The target was a cyclophilin-like fold protein from Parabacteroides.

Target sequence: MKLNLIVGKSVFTATMYANDSARDFMSMLPLTLTLGDYNRKERSSRLPKRLSVDEPEDGVNISAGDINYYTPFRNLSIYYHDAGHSFCQVSLGKIDGKGMEAIREMAGSGPVKITFEIA

Starting nanobody, numbered sequentially along the chain: QVQLQESGGGLVQAGGSLRLSCAKSGRTFGDLVMGWFRQAPGKEREFVAAISARGGYTNYADSVKGRFTILRDKGMNTAYLQMNSLEPEDTAVYYCAATKGKHFDEDDIEFWGQGTQVTVSS

This is the structural model for those sequences.
């Protein structure tokens, strides 16, 4: 399943995984979020509601481009930098190649508004 | 002030096992993720394993999955790395690491151990 990520005048795509959390996230679309920077590695924002998580999962290794759900804060996270390992993360999808450059350009500044929609 | 002390490194034959320990000292260790990185000669330091602050979750590098097990002695401030089926490629200095942060990544580690050498001979 492909999403469009609309950032200002630019549109990027992401490929979403087939899991319950990703399906729950996609069921809320279209959705506009204002994402802040965290630790110079990700853009994140709290979702309107919690996503379903089927099973407790071990942690994941995080690469630039990953779109994850961080359960303790109910956050959607879009990574623009490799971030090593993190627990309580659910992998939702990944930004397609070109989108990673746009995400990096947004690093370190104030909030970024992104609209998510089914492609 | 948190201090990490590794022990258990040494020389072992291929196929053998070693158990590394990392004892943390100092006040207030709650909510620290603990784990291990390693650095072979001429290579960058790489993630090996991590265990959540309360011990409920673990993660491993693909290269060690199924062979290494990270454990935590809840309430005793010690993390262990059980290394089985060791291969010459596992030869490295192993560093204990800990952080309060969301990410267990080299530049987010708050506390490092001194390192302990593991050498796997053929």
């Amino acid at each position: 399943m492909k999403l469009n990520l609309i950032v200002g005048k630019s549109v990027f795509t992401a490929t979403m995984y087939a899991n319950d959390s990703a399906r729950d996230f996609m069921s809320m679309l279209p959705l506009t979020l204002t994402l802040g920077d965290y630790n110079r590695k990700e853009r994140s924002s709290r979702l309107p509601k919690r996503l379903s998580v089927d099973e407790p999962e071990d942690g994941v290794n995080i690469s630039a481009g990953d779109i994850n759900y961080y359960t303790p804060f109910r956050n959607l996270s879009i990574y623009y930098h490799d971030a090593g390992h993190s627990f309580c993360q659910v992998s939702l999808g990944k930004i397609d190649g070109k989108g990673m450059e746009a995400i990096r350009e947004m690093a370190g500044s104030g909030p970024v508004k992104i609209t998510f929609e089914i492609a | 002030q948190v201090q990490l002390q590794e022990s258990g490194g040494g020389l072992v034959q291929a196929g053998g096992s070693l158990r590394l320990s990392c004892a943390k000292s100092g006040r207030t260790f709650g909510d620290l993720v603990m784990g291990w990185f390693r650095q072979a000669p001429g290579k960058e330091r790489e993630f090996v394993a991590a265990i959540s602050a309360r011990g409920g979750y673990t993660n491993y590098a693909d290269s060690v999955k199924g062979r290494f097990t990270i454990l935590r002695d809840k309430g005793m401030n010690t993390a262990y790395l059980q290394m089985n089926s060791l291969e010459p490629e596992d030869t490295a200095v192993y560093y204990c690491a800990a952080t309060k942060g969301k990410h267990f990544d080299e530049d987010d580690i708050e506390f490092w151990g001194q390192g302990t050498q593991v050498t796997v001979s053929s």

Everything said here about structures and binding comes from computational prediction rather than measurement.

We began with three mutations in the nanobody: Ser52 to Gly, Tyr57 to Arg and Asp105 to Arg. Ser52 and Tyr57, in CDR2, lay against the target's Phe87, with Tyr57 also reaching its Pro56 and Glu57. Asp105, in CDR3, formed a salt bridge with the target's Lys41 and touched its Ala83 and Gly84. The variant badly underperformed the starting design in silico and could not be placed reliably. Arginine facing lysine may have been repulsive, though any of the three could have contributed.

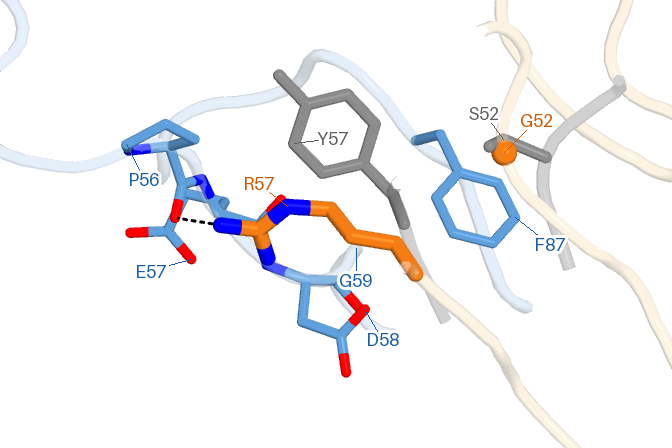
Nanobody Tyr57 to Arg and Ser52 to Gly near target Pro56, Glu57 and Phe87, with old side chains gray, new ones orange and target residues blue. Here and below, any dashes link polar atoms that lie close in one sampled model; the text goes by what most predictions agree on, which may be fewer bonds.

The next step changed His103 to Pro. This CDR3 histidine hydrogen-bonded to the target's Glu42 and Tyr79 and rested against its Tyr38 and Ala83. The mutation was computed to be highly unfavorable, and no dependable complex emerged. Proline cannot make those side-chain hydrogen bonds, and it may also have bent the loop.

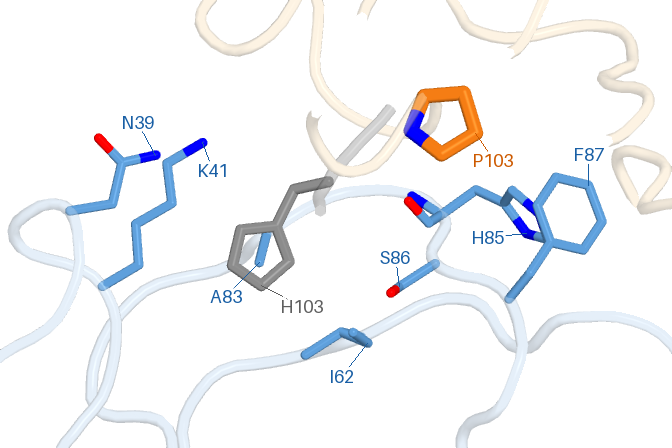
His103 to Pro, overlaid on the parent's pose, near target Ala83, His85 and Ser86.

Then came Tyr57 to Phe, Phe104 to Asp and Asp107 to Asn. Tyr57 covered the target's Pro56, Glu57 and Phe87, Phe104 bonded backbone to backbone with its His85, and Asp107 paired with its Lys41. By the model, this variant was far less likely to bind, and its position was uncertain. Neutralizing Asp107 may have cost a useful salt bridge, but the effects could not be separated.

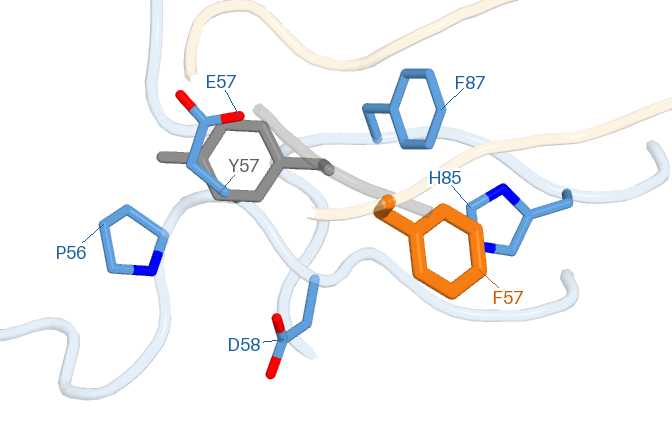
Tyr57 to Phe beside target Pro56, Glu57 and Phe87.

We returned to the histidine bonded to the target's Glu42 and Tyr79 with His103 to Arg. This was expected to reduce affinity, and gave no trustworthy pose. Although arginine can pair with glutamate, its length probably suited this spot less well than a compact polar ring.

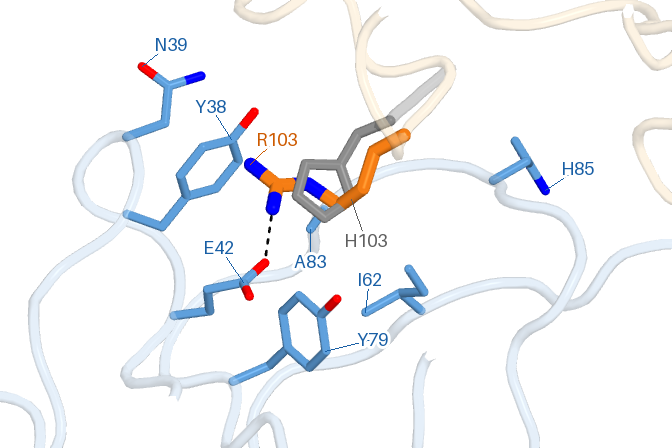
His103 to Arg among target Tyr38, Glu42 and Tyr79.

Next door was Lys102 to Asp. The lysine lay against the target's Tyr38 and Tyr70, formed a salt bridge with its Glu42, and hydrogen-bonded to its Ser77 and, through the backbone, its Ser86. The variant underperformed by a wide margin in silico, with no clear binding mode. A short acid would probably face repulsion from Glu42 while giving up the packing against the tyrosines.

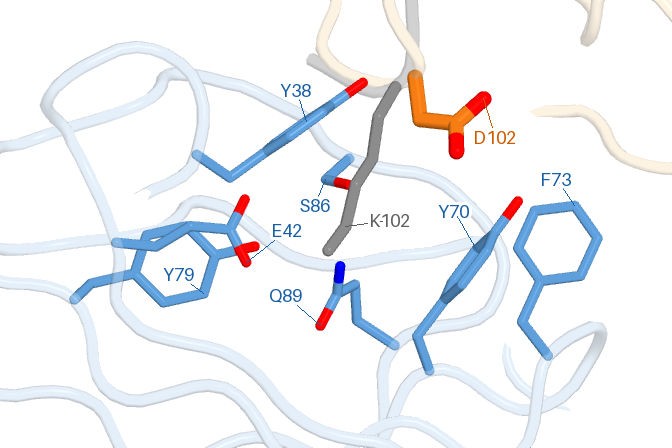
Lys102 to Asp near target Tyr38, Glu42 and Tyr70.

The following step combined Ile51 to Tyr, Asn59 to Phe and Asp105 to Glu. Ile51 only grazed the target's Phe87, Asn59 hydrogen-bonded to its His85 and the backbone of its Gly59, and Asp105 paired with its Lys41. The set was computed to be unfavorable, and the nanobody found no settled position. Phenylalanine could not have kept the asparagine's side-chain hydrogen bonds, which was one possible cause.

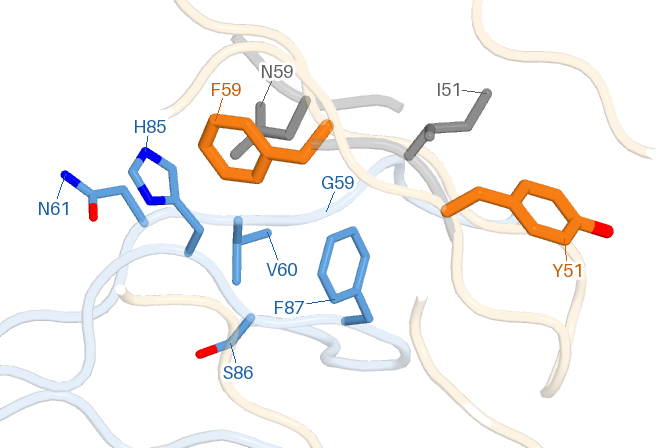
Asn59 to Phe and Ile51 to Tyr near target Gly59, His85 and Phe87.

Phe104 to Leu came next, at a residue whose only steady contact was a backbone hydrogen bond with the target's His85. The model made binding much less likely and offered no reliable complex. Leucine has the same backbone groups, so the contacts did not explain this result.

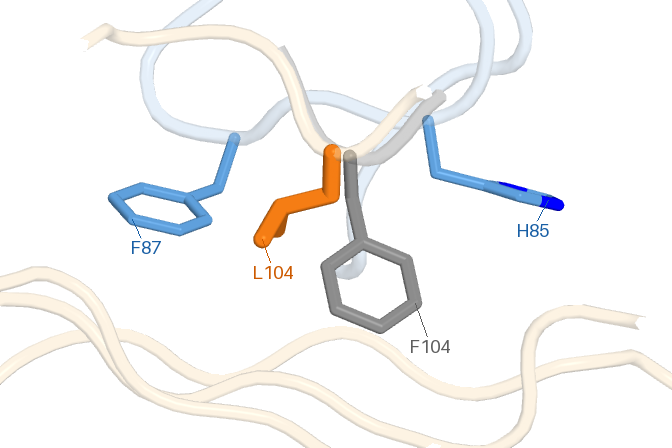
Phe104 to Leu beside target His85 and Phe87.

Another step brought Tyr57 to Leu, Asn59 to His and Lys100 to His. Tyr57 sat on the target's Pro56, Glu57 and Phe87, Asn59 bonded to its Gly59 and His85, and Lys100 had no lasting contact. This variant outperformed the starting design in silico and became the parent sequence, carrying all three mutations forward. Leu57 still touched the target's Glu57 and Phe87. His59 hydrogen-bonded to its Asn61 and lay against its His85 and Phe87, while His100 remained unengaged. A ring that could both pack and hydrogen-bond may have suited position 59, although no mutation was tested alone.

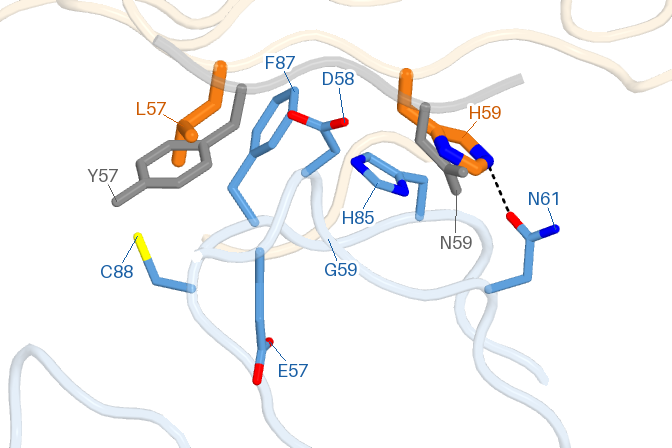
Asn59 to His and Tyr57 to Leu near target Glu57, Asn61, His85 and Phe87.

On that parent we tried Phe104 to Glu, again at the residue bonded through its backbone to the target's His85. The mutation was expected to enhance affinity greatly, and it joined the parent sequence. Glu104 touched the target's Gly84 and hydrogen-bonded to the backbone of its His85, and the whole pose shifted. The nanobody's Phe29 now met the target's Phe73, and the backbones of Ala53 and Arg54 bonded to the target's Glu57. In exchange, Ala50 and His59 left the target's Phe87, and His59 lost its bond to the target's Asn61. Glu104 made no salt bridge, so the benefit probably came from the new seating across all three loops.

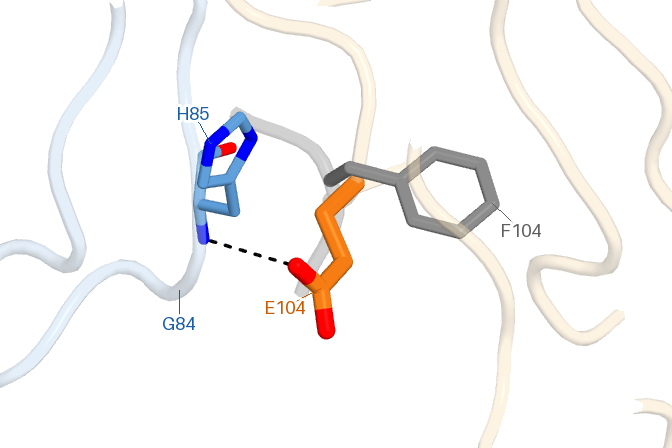
Phe104 to Glu beside target Gly84 and His85.

We then changed Ser52 to Val, where the serine rested on the target's Phe87. This was computed to be strongly unfavorable, leaving the pose unresolved. A hydrophobic side chain might seem a natural partner for an aromatic ring, but branched valine may have crowded the site or disturbed CDR2.

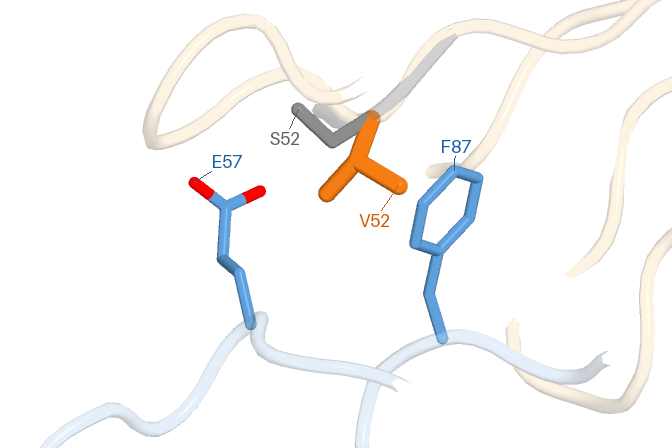
Ser52 to Val, overlaid on the parent's pose, near target Glu57 and Phe87.

Gly101 to Arg altered a CDR3 residue whose backbone hydrogen-bonded to the target's Tyr70, Ser86 and Phe87. By the model, the variant was far less likely to bind, and it could not be positioned with any certainty. Such a close backbone approach probably left little room for a side chain.

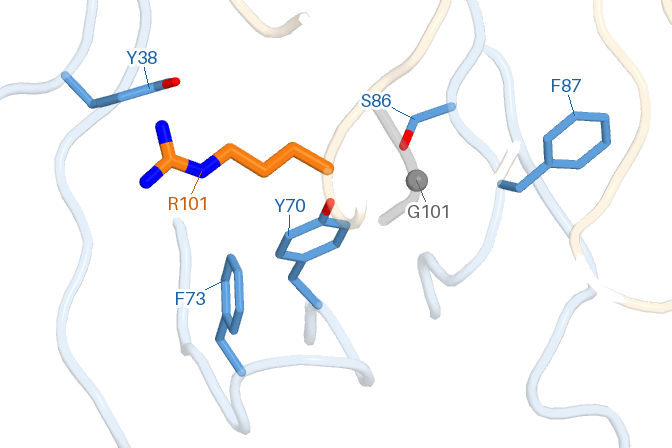
Gly101 to Arg, overlaid on the parent's pose, among target Tyr70, Ser86 and Phe87.

The next step joined Leu57 to Lys, Gly101 to Leu and Lys102 to Asn. Leu57 touched the target's Glu57 and Phe87, Gly101 made the backbone bonds just described, and Lys102 paired with the target's Glu42 while lying along and bonding to its Tyr70. A large reduction in affinity was expected, and no convincing complex formed. Crowding at 101 and a missing charge at 102 were both plausible causes, consistent with the earlier single mutations.

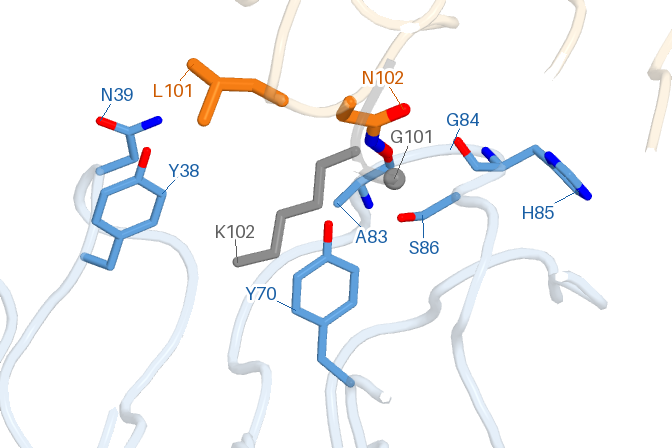
Lys102 to Asn and Gly101 to Leu near target Tyr38, Tyr70 and Ser86.

After that came Ser52 to Lys, His59 to Ser and His103 to Phe. Ser52 touched the target's Phe87 and His59 its His85. In the shifted pose, His103 hydrogen-bonded to the target's His85 and lay along its His85, Ser86 and Phe87. The trio severely underperformed in silico, without a reliable pose. Added bulk at 52, reduced packing at 59 or a lost hydrogen bond at 103 could each have mattered.

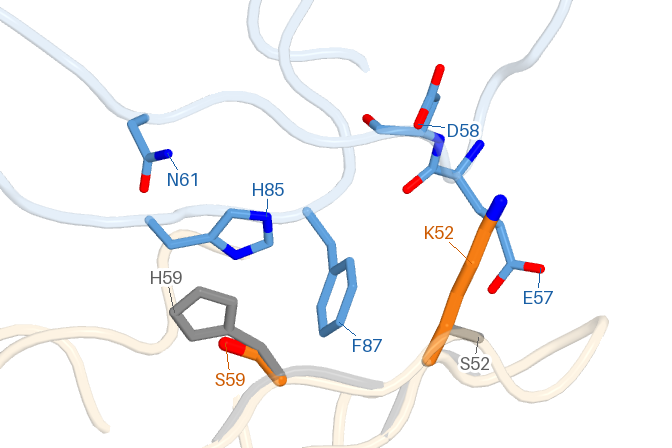
Ser52 to Lys and His59 to Ser, overlaid on the parent's pose, near target Glu57, His85 and Phe87.

We also tried Phe29 to Ile, Thr99 to Ile and Asp108 to Asn. Phe29, in CDR1, leaned on the target's Phe73, Thr99 just brushed its Tyr70, and Asp108 hydrogen-bonded to its Asn39. The combination was computed to be very unfavorable, and its placement was doubtful. It removed an aromatic pairing and a negative charge, though neither could be singled out.

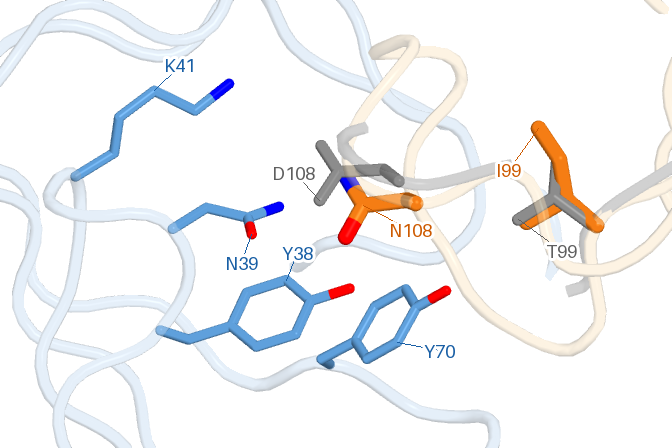
Asp108 to Asn and Thr99 to Ile, overlaid on the parent's pose, near target Asn39, Lys41 and Tyr70.

A further step made Arg54 to His, Gly101 to Ser and Glu104 to Tyr. Arg54 touched and bonded to the target's Glu57, Gly101 bonded to its Tyr70, Ser86 and Phe87, and Glu104 met its Gly84 and His85. The model judged this variant less likely to bind. In a shifted pose, His54 lost steady contact, Ser101 merely skimmed the target's Asn39, and Tyr104 bonded backbone to backbone with its His85. His59 regained the target's Asn61 and Phe87, and Lys102 its Tyr38. However, Phe29, Ala53 and His100 lost their respective contacts with the target's Phe73, Glu57 and Pro72. The mutations together seemed to undo the seating that had come with Glu104.

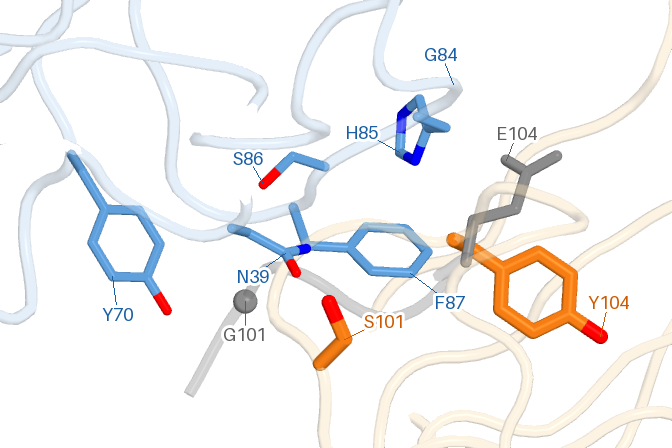
Glu104 to Tyr and Gly101 to Ser near target Asn39, Tyr70, Gly84 and His85.

Then we took Arg54 to Tyr, Leu57 to Ile and Glu104 to Ile. Arg54 and Leu57 both touched the target's Glu57, Leu57 also met its Phe87, and Glu104 sat at its Gly84 and His85. Affinity was expected to fall sharply. The pose moved again, with Tyr54 disengaged, Ile57 on the target's Asp58 and Phe87, and Ile104 on its His85 and Phe87, bonded to the His85 backbone. Ala50 and His59 picked up the target's Phe87 and Lys102 its Tyr38, but the same contacts from Phe29, Ala53 and His100 disappeared. Extra packing around Phe87 apparently could not make up for those losses.

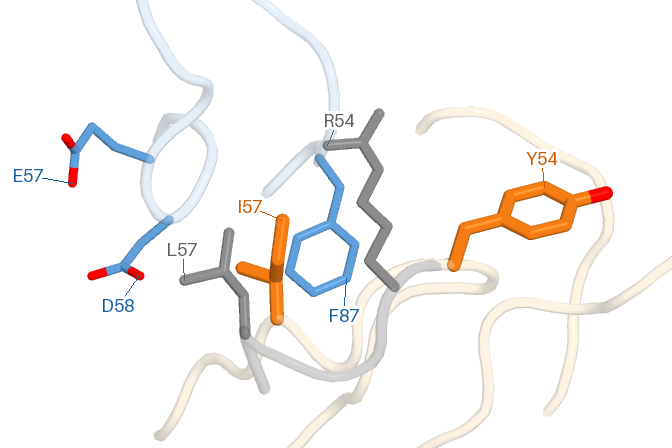
Leu57 to Ile and Arg54 to Tyr near target Glu57, Asp58 and Phe87.

The best design overall carried Tyr57 to Leu, Asn59 to His, Lys100 to His and Phe104 to Glu. It far outperformed the starting nanobody in silico, and its interface was predicted with confidence.

Its sequence was: QVQLQESGGGLVQAGGSLRLSCAKSGRTFGDLVMGWFRQAPGKEREFVAAISARGGLTHYADSVKGRFTILRDKGMNTAYLQMNSLEPEDTAVYYCAATHGKHEDEDDIEFWGQGTQVTVSS

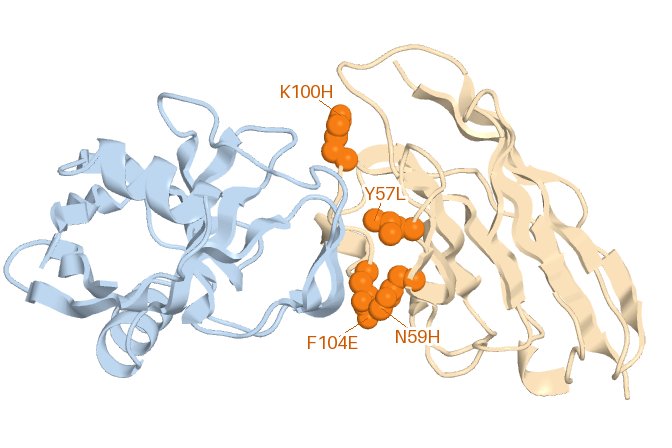
The whole final complex, with the target pale blue, the nanobody pale orange and the side chains that differ from the start as orange spheres.

So what did this target want from a binder? The predictions favored a CDR3 lying close along the target's Gly84 to Phe87. That meant glycine at 101 for a tight backbone approach, lysine at 102 for the target's Glu42 and Tyr70, histidine at 103 to pack and hydrogen-bond, and glutamate at 104. Beyond these, Asp105 paired with the target's Lys41, while Asp107 and Asp108 bonded to its Asn39.

The favored pose also surrounded the target's Phe87 with Val33, a small Ser52 and a hydrophobic Leu57, and set His59 against the target's His85. It extended to the target's Glu57 through the backbones of Ala53 and Arg54, and to its Pro72 and Phe73 through the rings of His100 and Phe29, the latter touching only Phe73.

Single mutations argued against valine at 52, arginine at 101, an acid at 102, proline or arginine at 103, and leucine at 104. Less certainly, the combined ones argued against removing the acids at 105, 107 and 108, or trading the outlying contacts for more packing on the target's Phe87.